The starting design is a 112-residue nanobody with no reliably predicted way of sitting on its target, a nuclear transport factor 2 family protein from Pseudomonadota. Every structure and binding outcome here is computed, not measured.

The target sequence: MDLVEQAKGYYRAYERHDRGFMEENLRPDFTFTSPFDDHIDRDAWWKRCWPKEPLHQKFDFVTVMQDGARVFVAYECTMHIPNATHPDAHFRNAELLTFEDGKLKSVEVFFGDPPRGLTRHEFAVQSGAA

The starting nanobody: EVQLVESGGGLVQAGGSLRLSCVASGITIRDSSLAWYRQPPGNERDWVATILNDITFYADSVKGRFTVSRDNAKNTLYLQMNSLEPEDTATYYCWDISRGIWGQGTLVTVSS

In silico complex, binder last:
Amino acid sequence: MDLVEQAKGYYRAYERHDRGFMEENLRPDFTFTSPFDDHIDRDAWWKRCWPKEPLHQKFDFVTVMQDGARVFVAYECTMHIPNATHPDAHFRNAELLTFEDGKLKSVEVFFGDPPRGLTRHEFAVQSGAA
Amino acid sequence: EVQLVESGGGLVQAGGSLRLSCVASGITIRDSSLAWYRQPPGNERDWVATILNDITFYADSVKGRFTVSRDNAKNTLYLQMNSLEPEDTATYYCWDISRGIWGQGTLVTVSS
Repeated sequence: MDLVEQAKGYYRAYERHDRGFMEENLRPDFTFTSPFDDHIDRDAWWKRCWPKEPLHQKFDFVTVMQDGARVFVAYECTMHIPNATHPDAHFRNAELLTFEDGKLKSVEVFFGDPPRGLTRHEFAVQSGAA
Repeated sequence: EVQLVESGGGLVQAGGSLRLSCVASGITIRDSSLAWYRQPPGNERDWVATILNDITFYADSVKGRFTVSRDNAKNTLYLQMNSLEPEDTATYYCWDISRGIWGQGTLVTVSS
């Protein structure tokens, strides 16, 4: 199984607001972890993490490497949030995606620096993650 | 200013061991996502190992021979290299994944 392509698909779904991809490719017991969220379940993830209109994201992969059922991803993201105080943000994160039975079991996010001109908290608020 | 400084490279016989160090300043190693890469002479940089918190990943070519670790008190990332082979000859770089910062590298030469 080519988990690198599946991992990239997860980010493309964010870009396209493709809820169907996530419904088909996340496990029912999917969990999401970040500095703000500790193993939140799929329902909580939809509410807190899924991009809300009119947010737009573009992901540029720096590296995507597979080790067994785990894929680590480093990306740069350009995020545009119309009507936010700071509507344009550019940032980098590392993430660990773990797969089970061909579907995404978990994501853990390791933040890079917040976008220039924003604190971590300010960015979380304007992007809907806090 | 964020800096990463590698050390510990040198000449070693095949089958030998070396431990590389990457000392960080301007960042806290404990909170960083870090990797080792290597660049063999005349080739591109190849991924070697990654550490995300306490989770480690290795390229197939080094699994079982190399171990990545960190010492938070010394703000230092380590790469323990055992059972070295001539194919391990390269300049080894420490990389802060989250900030995109590279060290200057340390040369490892493995002779037969």

Residues are numbered sequentially along each chain, not by an antibody scheme. Each trial makes substitutions in the baseline, the best nanobody so far, and is compared with it.

## Trial 1: Position 53

Is changing asparagine 53 to methionine likely to harm binding? No, it is likely neutral. Neither version of this CDR2 loop residue gives a dependable pose, so there are no contacts to compare. The starting design stays.

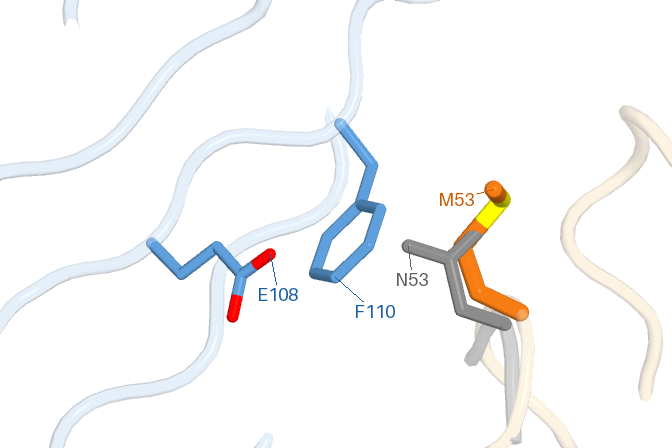
Asparagine 53 to methionine near Glu108 and Phe110, with the old side chain gray, the new one orange and target residues blue. Each close-up shows one of several predicted models, with close polar atoms joined by dashes; the text goes by what most predictions agree on, which may be fewer bonds.

## Trial 2: Positions 53 and 95

Does asparagine 53 to valine, with tryptophan 95 to aspartate, favor binding or disfavor it? The prediction disfavors the pair. Trading a large aromatic in the CDR3 loop for a small acid may cost useful surface, but neither design docks convincingly, and the substitutions cannot be judged separately.

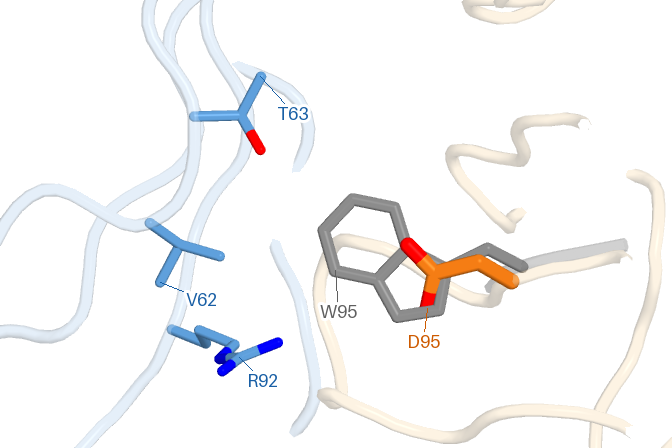
Tryptophan 95 to aspartate, with target Val62, Thr63 and Arg92.

## Trial 3: Position 97

Up, down or flat: where does isoleucine 97 to glutamine send predicted binding? Down. A hydrophobic CDR3 side chain becomes polar, but with both poses uncertain, contacts cannot explain the drop.

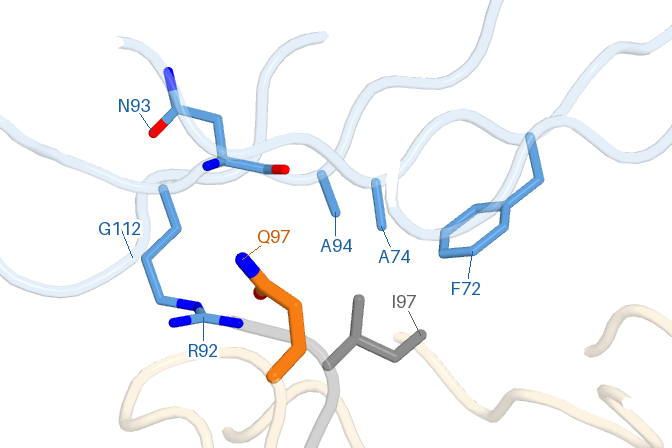
Isoleucine 97 to glutamine, with target Phe72, Ala74 and Arg92.

## Trial 4: Position 98

What happens when serine 98 changes to methionine? Binding probably improves. The nanobody now has a well-defined pose, with Met98 lying against the target's Arg92, Asn93, Ala94 and Gly112. A long, flexible, nonpolar side chain plausibly covers this patch in a way that little serine cannot. This design becomes the baseline.

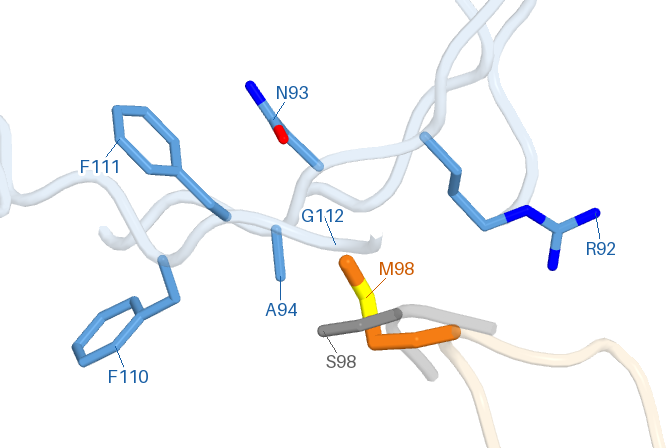
Serine 98 to methionine, with target Arg92, Asn93, Ala94 and Gly112.

## Trial 5: Position 52

Is leucine 52 to serine predicted to improve on the baseline? No, the two are roughly equal. In CDR2, leucine touches the target's Phe72 and Phe110, while serine keeps only Phe72. The lost contact seems to matter little, and the baseline keeps leucine.

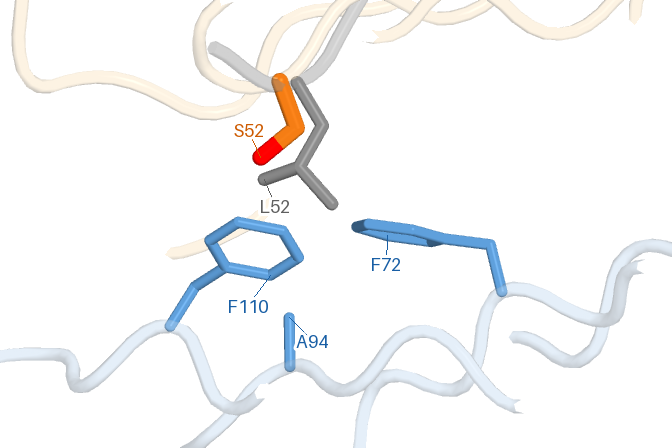
Leucine 52 to serine, with target Phe72, Ala94 and Phe110.

## Trial 6: Position 58

Is tyrosine 58 to glutamate likely to hurt binding? Yes, it likely does. Tyr58 in CDR2 makes a backbone hydrogen bond to the target's Asp67, and with glutamate the pose becomes uncertain. Glutamate has the same backbone, so that bond alone does not explain the result. Perhaps a charged side chain supports this stretch less well than an aromatic ring.

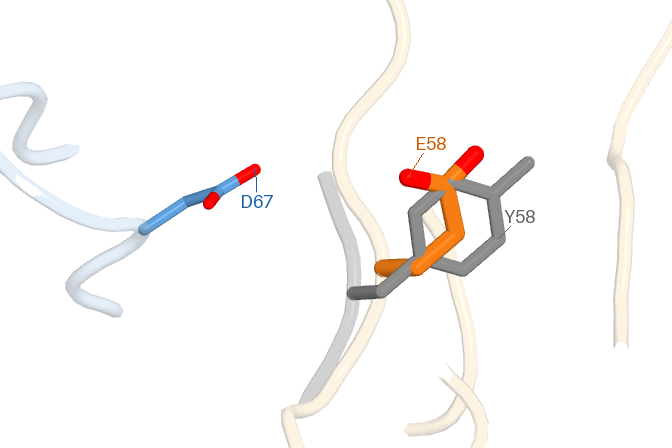
Tyrosine 58 to glutamate, with target Asp67.

## Trial 7: Position 52

Does leucine 52 to methionine help or hinder predicted binding? Neither, it seems. Methionine meets the target's Phe72 and Phe110 just as leucine does. Together with the serine result, this suggests a tolerant position. The baseline is unchanged.

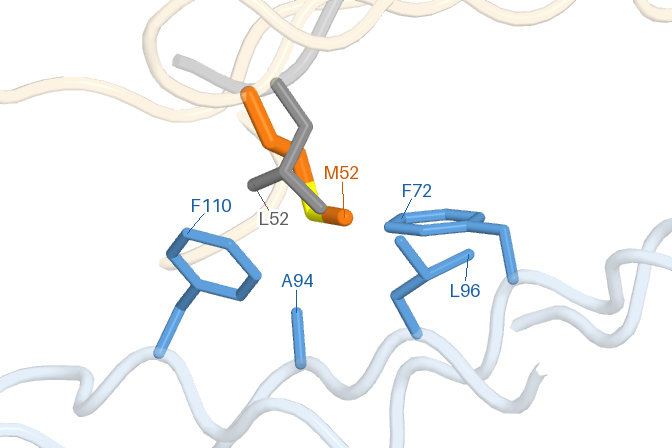
Leucine 52 to methionine, with target Phe72, Leu96 and Phe110.

## Trial 8: Position 97

With Met98 now in place, does isoleucine 97 to glutamine move predicted binding up, down or nowhere? Sharply down. Ile97 rests on the target's Phe72 and makes a backbone hydrogen bond to its Arg92, whereas the glutamine variant finds no clear placement. A polar amide is probably a poor substitute for branched hydrocarbon on this nonpolar surface.

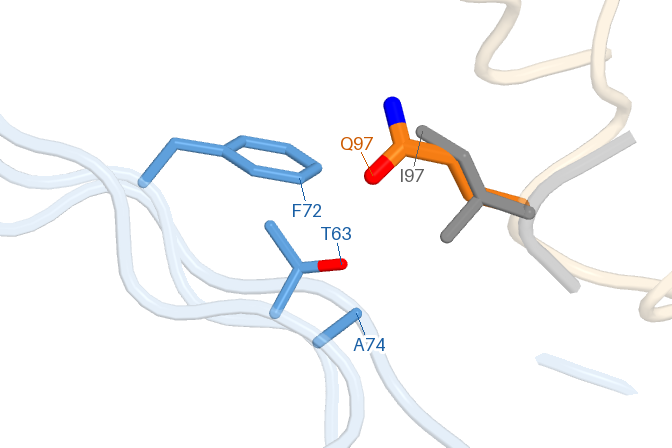
Isoleucine 97 to glutamine, with target Thr63, Phe72 and Ala74.

## Trial 9: Position 98

What does methionine 98 to proline do to binding? It probably weakens it greatly. Methionine's contacts with the target's Arg92, Asn93, Ala94 and Gly112 give way to an unresolved pose. Proline lacks methionine's reach and also constrains the backbone, and either could be responsible.

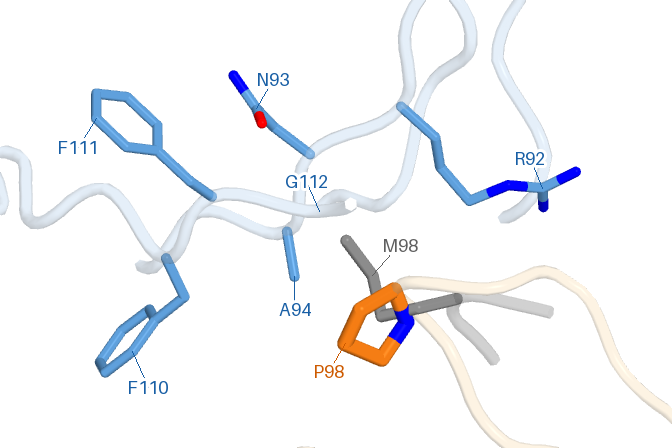
Methionine 98 to proline, with target Arg92, Asn93, Ala94 and Gly112.

## Trial 10: Positions 50 and 97

Is threonine 50 to serine, with isoleucine 97 to lysine, a predicted improvement? No, it is a large step backward. Thr50 in CDR2 and Ile97 both touch the target's Phe72, and the variant no longer docks reliably. Removing a methyl group and adding a charge could each spoil the packing around that ring.

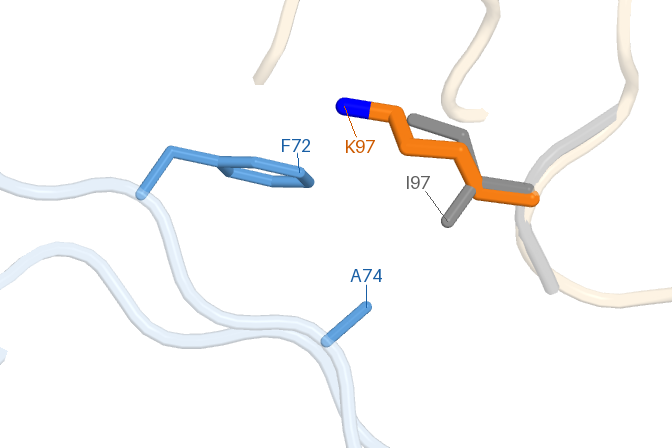
Isoleucine 97 to lysine, laid onto the earlier design's pose, with target Phe72 and Ala74.

## Trial 11: Positions 52 and 100

Is leucine 52 to serine, with glycine 100 to asparagine, likely to be harmful? No, it is likely beneficial. Ser52 here keeps both of leucine's target partners, Phe72 and Phe110. In CDR3, Gly100 only grazes the target's Arg92, while Asn100 has a side chain to settle against it.

Because serine alone is neutral on the same baseline, the gain probably comes from asparagine, by itself or in combination. Both substitutions carry forward.

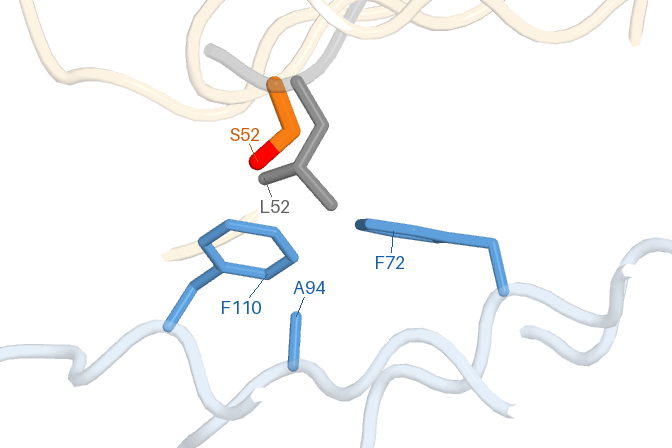
Leucine 52 to serine, with target Phe72, Ala94 and Phe110.

## Trial 12: Positions 50 and 98

Does threonine 50 to lysine, with methionine 98 to serine, favor binding? The prediction strongly disfavors it. Thr50 sits on the target's Phe72 and Met98 on the patch around its Ala94, and replacing both leaves no trustworthy pose. This undoes the earlier methionine gain while putting a charge beside a hydrophobic ring, so both may contribute.

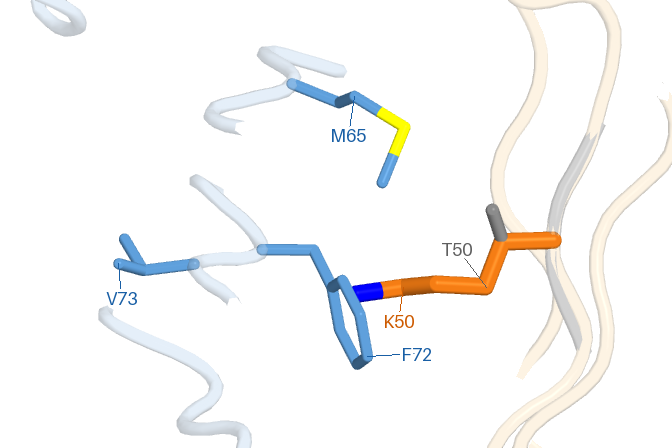
Threonine 50 to lysine, laid onto the earlier design's pose, with target Met65, Phe72 and Val73.

## Trial 13: Position 50

Up, down or flat: how does threonine 50 to arginine affect modelled binding? Far down. The baseline has threonine against the target's Phe72, and this substitution alone leaves the pose in doubt. The site appears to suit a compact side chain that fits closely, which long, charged arginine cannot supply.

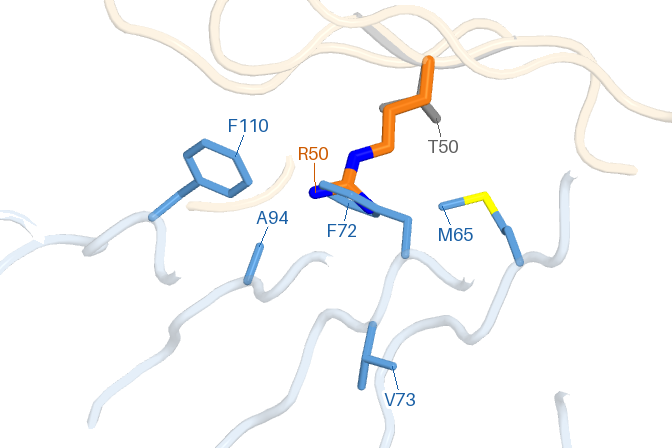
Threonine 50 to arginine, laid onto the earlier design's pose, with target Met65, Phe72 and Phe110.

## Trial 14: Positions 58 and 100

What happens with tyrosine 58 to arginine and asparagine 100 to arginine together? Binding probably deteriorates badly. Tyr58's backbone bond to the target's Asp67 and Asn100's contact with its Arg92 give way to an uncertain interface. Arg100 might repel the target's arginine, and losing the tyrosine may hurt again, but this trial cannot separate the two.

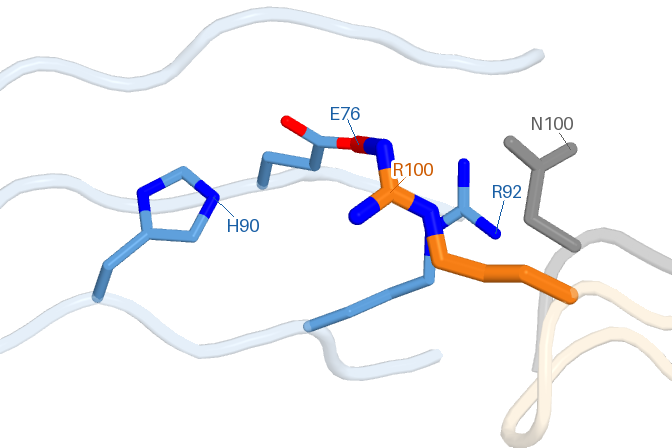
Asparagine 100 to arginine, with target Glu76, His90 and Arg92.

## Trial 15: Positions 97 and 100

Is isoleucine 97 to aspartate, with asparagine 100 to glutamate, expected to beat the baseline? No, it falls far behind. Both original residues contact the target's Arg92, so acids might look attractive, yet no convincing pose emerges. One possible reason is that Ile97 also touches the target's Phe72, an unwelcoming neighbor for a charge. Glutamate's own effect is unknown.

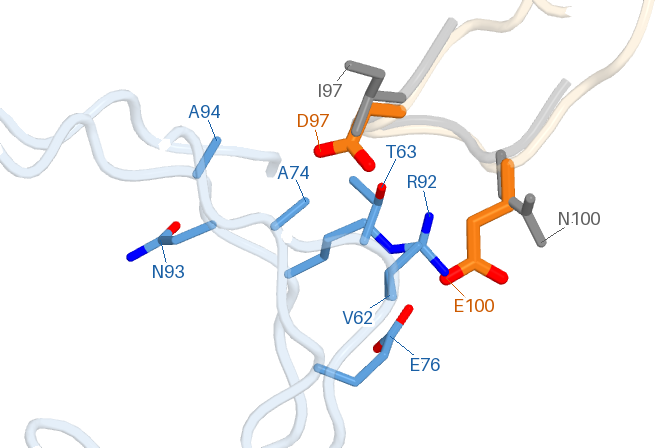
Isoleucine 97 to aspartate and asparagine 100 to glutamate, laid onto the earlier design's pose, with target Ala74, Glu76 and Arg92.

## Trial 16: Position 57

Is phenylalanine 57 to leucine likely to harm binding? No, it likely helps a great deal. This CDR2 residue touches the target's Asp67, Arg70, Phe72 and Leu96 both before and after.

The differences appear elsewhere: the binder's Trp47 gains contact with target Gln66 and its Ile55 with target Phe110, while its Ile97 leaves target Phe72. Smaller but still hydrophobic, leucine may let the surrounding surface seat better. This becomes the baseline.

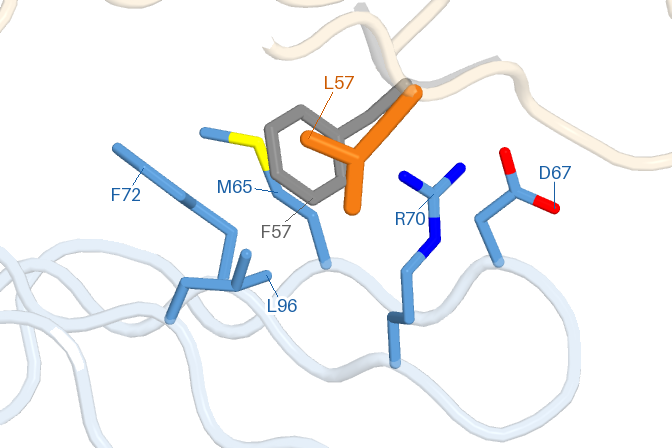
Phenylalanine 57 to leucine, with target Asp67, Arg70, Phe72 and Leu96.

## Trial 17: Positions 53 and 97

Does asparagine 53 to threonine, with isoleucine 97 to tyrosine, favor or disfavor predicted binding? It strongly disfavors it. Asn53 lies against the target's Phe110 and Ile97 keeps its backbone bond to target Arg92, but the variant cannot be placed with confidence. Tyrosine may be too bulky, though threonine could share the blame. The baseline stands.

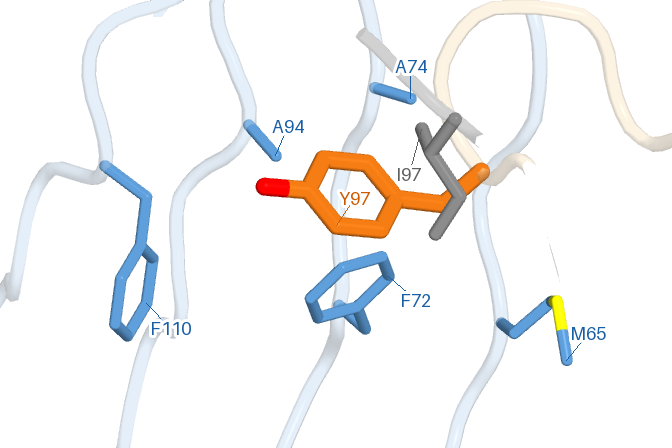
Isoleucine 97 to tyrosine, with target Met65, Phe72, Ala74 and Ala94.

## What this target wants

The best design comes from trial 16 and is predicted to bind far better than the start. It carries leucine 52 to serine, phenylalanine 57 to leucine, serine 98 to methionine and glycine 100 to asparagine.

Its sequence: EVQLVESGGGLVQAGGSLRLSCVASGITIRDSSLAWYRQPPGNERDWVATISNDITLYADSVKGRFTVSRDNAKNTLYLQMNSLEPEDTATYYCWDIMRNIWGQGTLVTVSS

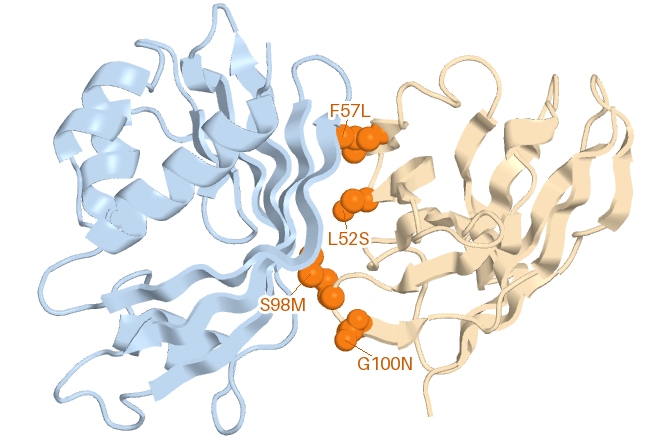
The final complex, with the target pale blue, the binder pale orange and side chains that differ from the start as orange spheres.

The predictions favor a snug, mostly uncharged surface over the target's strands, centered on its Phe72, Leu96 and Phe110. In the binder's CDR2, that means compact Thr50, hydrophobic Ile55 and leucine rather than phenylalanine at 57, while position 52 accepts serine, leucine or methionine. In CDR3, they favor aliphatic Ile97, long, flexible Met98 and neutral Asn100, all contacting the target's Arg92.

Around these, the binder's Thr56 and Tyr58 make backbone hydrogen bonds to target Arg70 and Asp67 respectively, and its Trp95 covers target Val62 and Thr63. The framework adds contacts that no trial tests: Tyr37 hydrogen-bonds to target Thr63, Trp47 lies on target Met65 and Gln66, and Lys63 forms a salt bridge with target Asp67.

The predictions argue against replacing Ile97, shortening Met98 or adding charge at the interface. Every variant that introduces a charged residue fares worse, although most carry two substitutions, and only Arg50 and Glu58 are tested alone.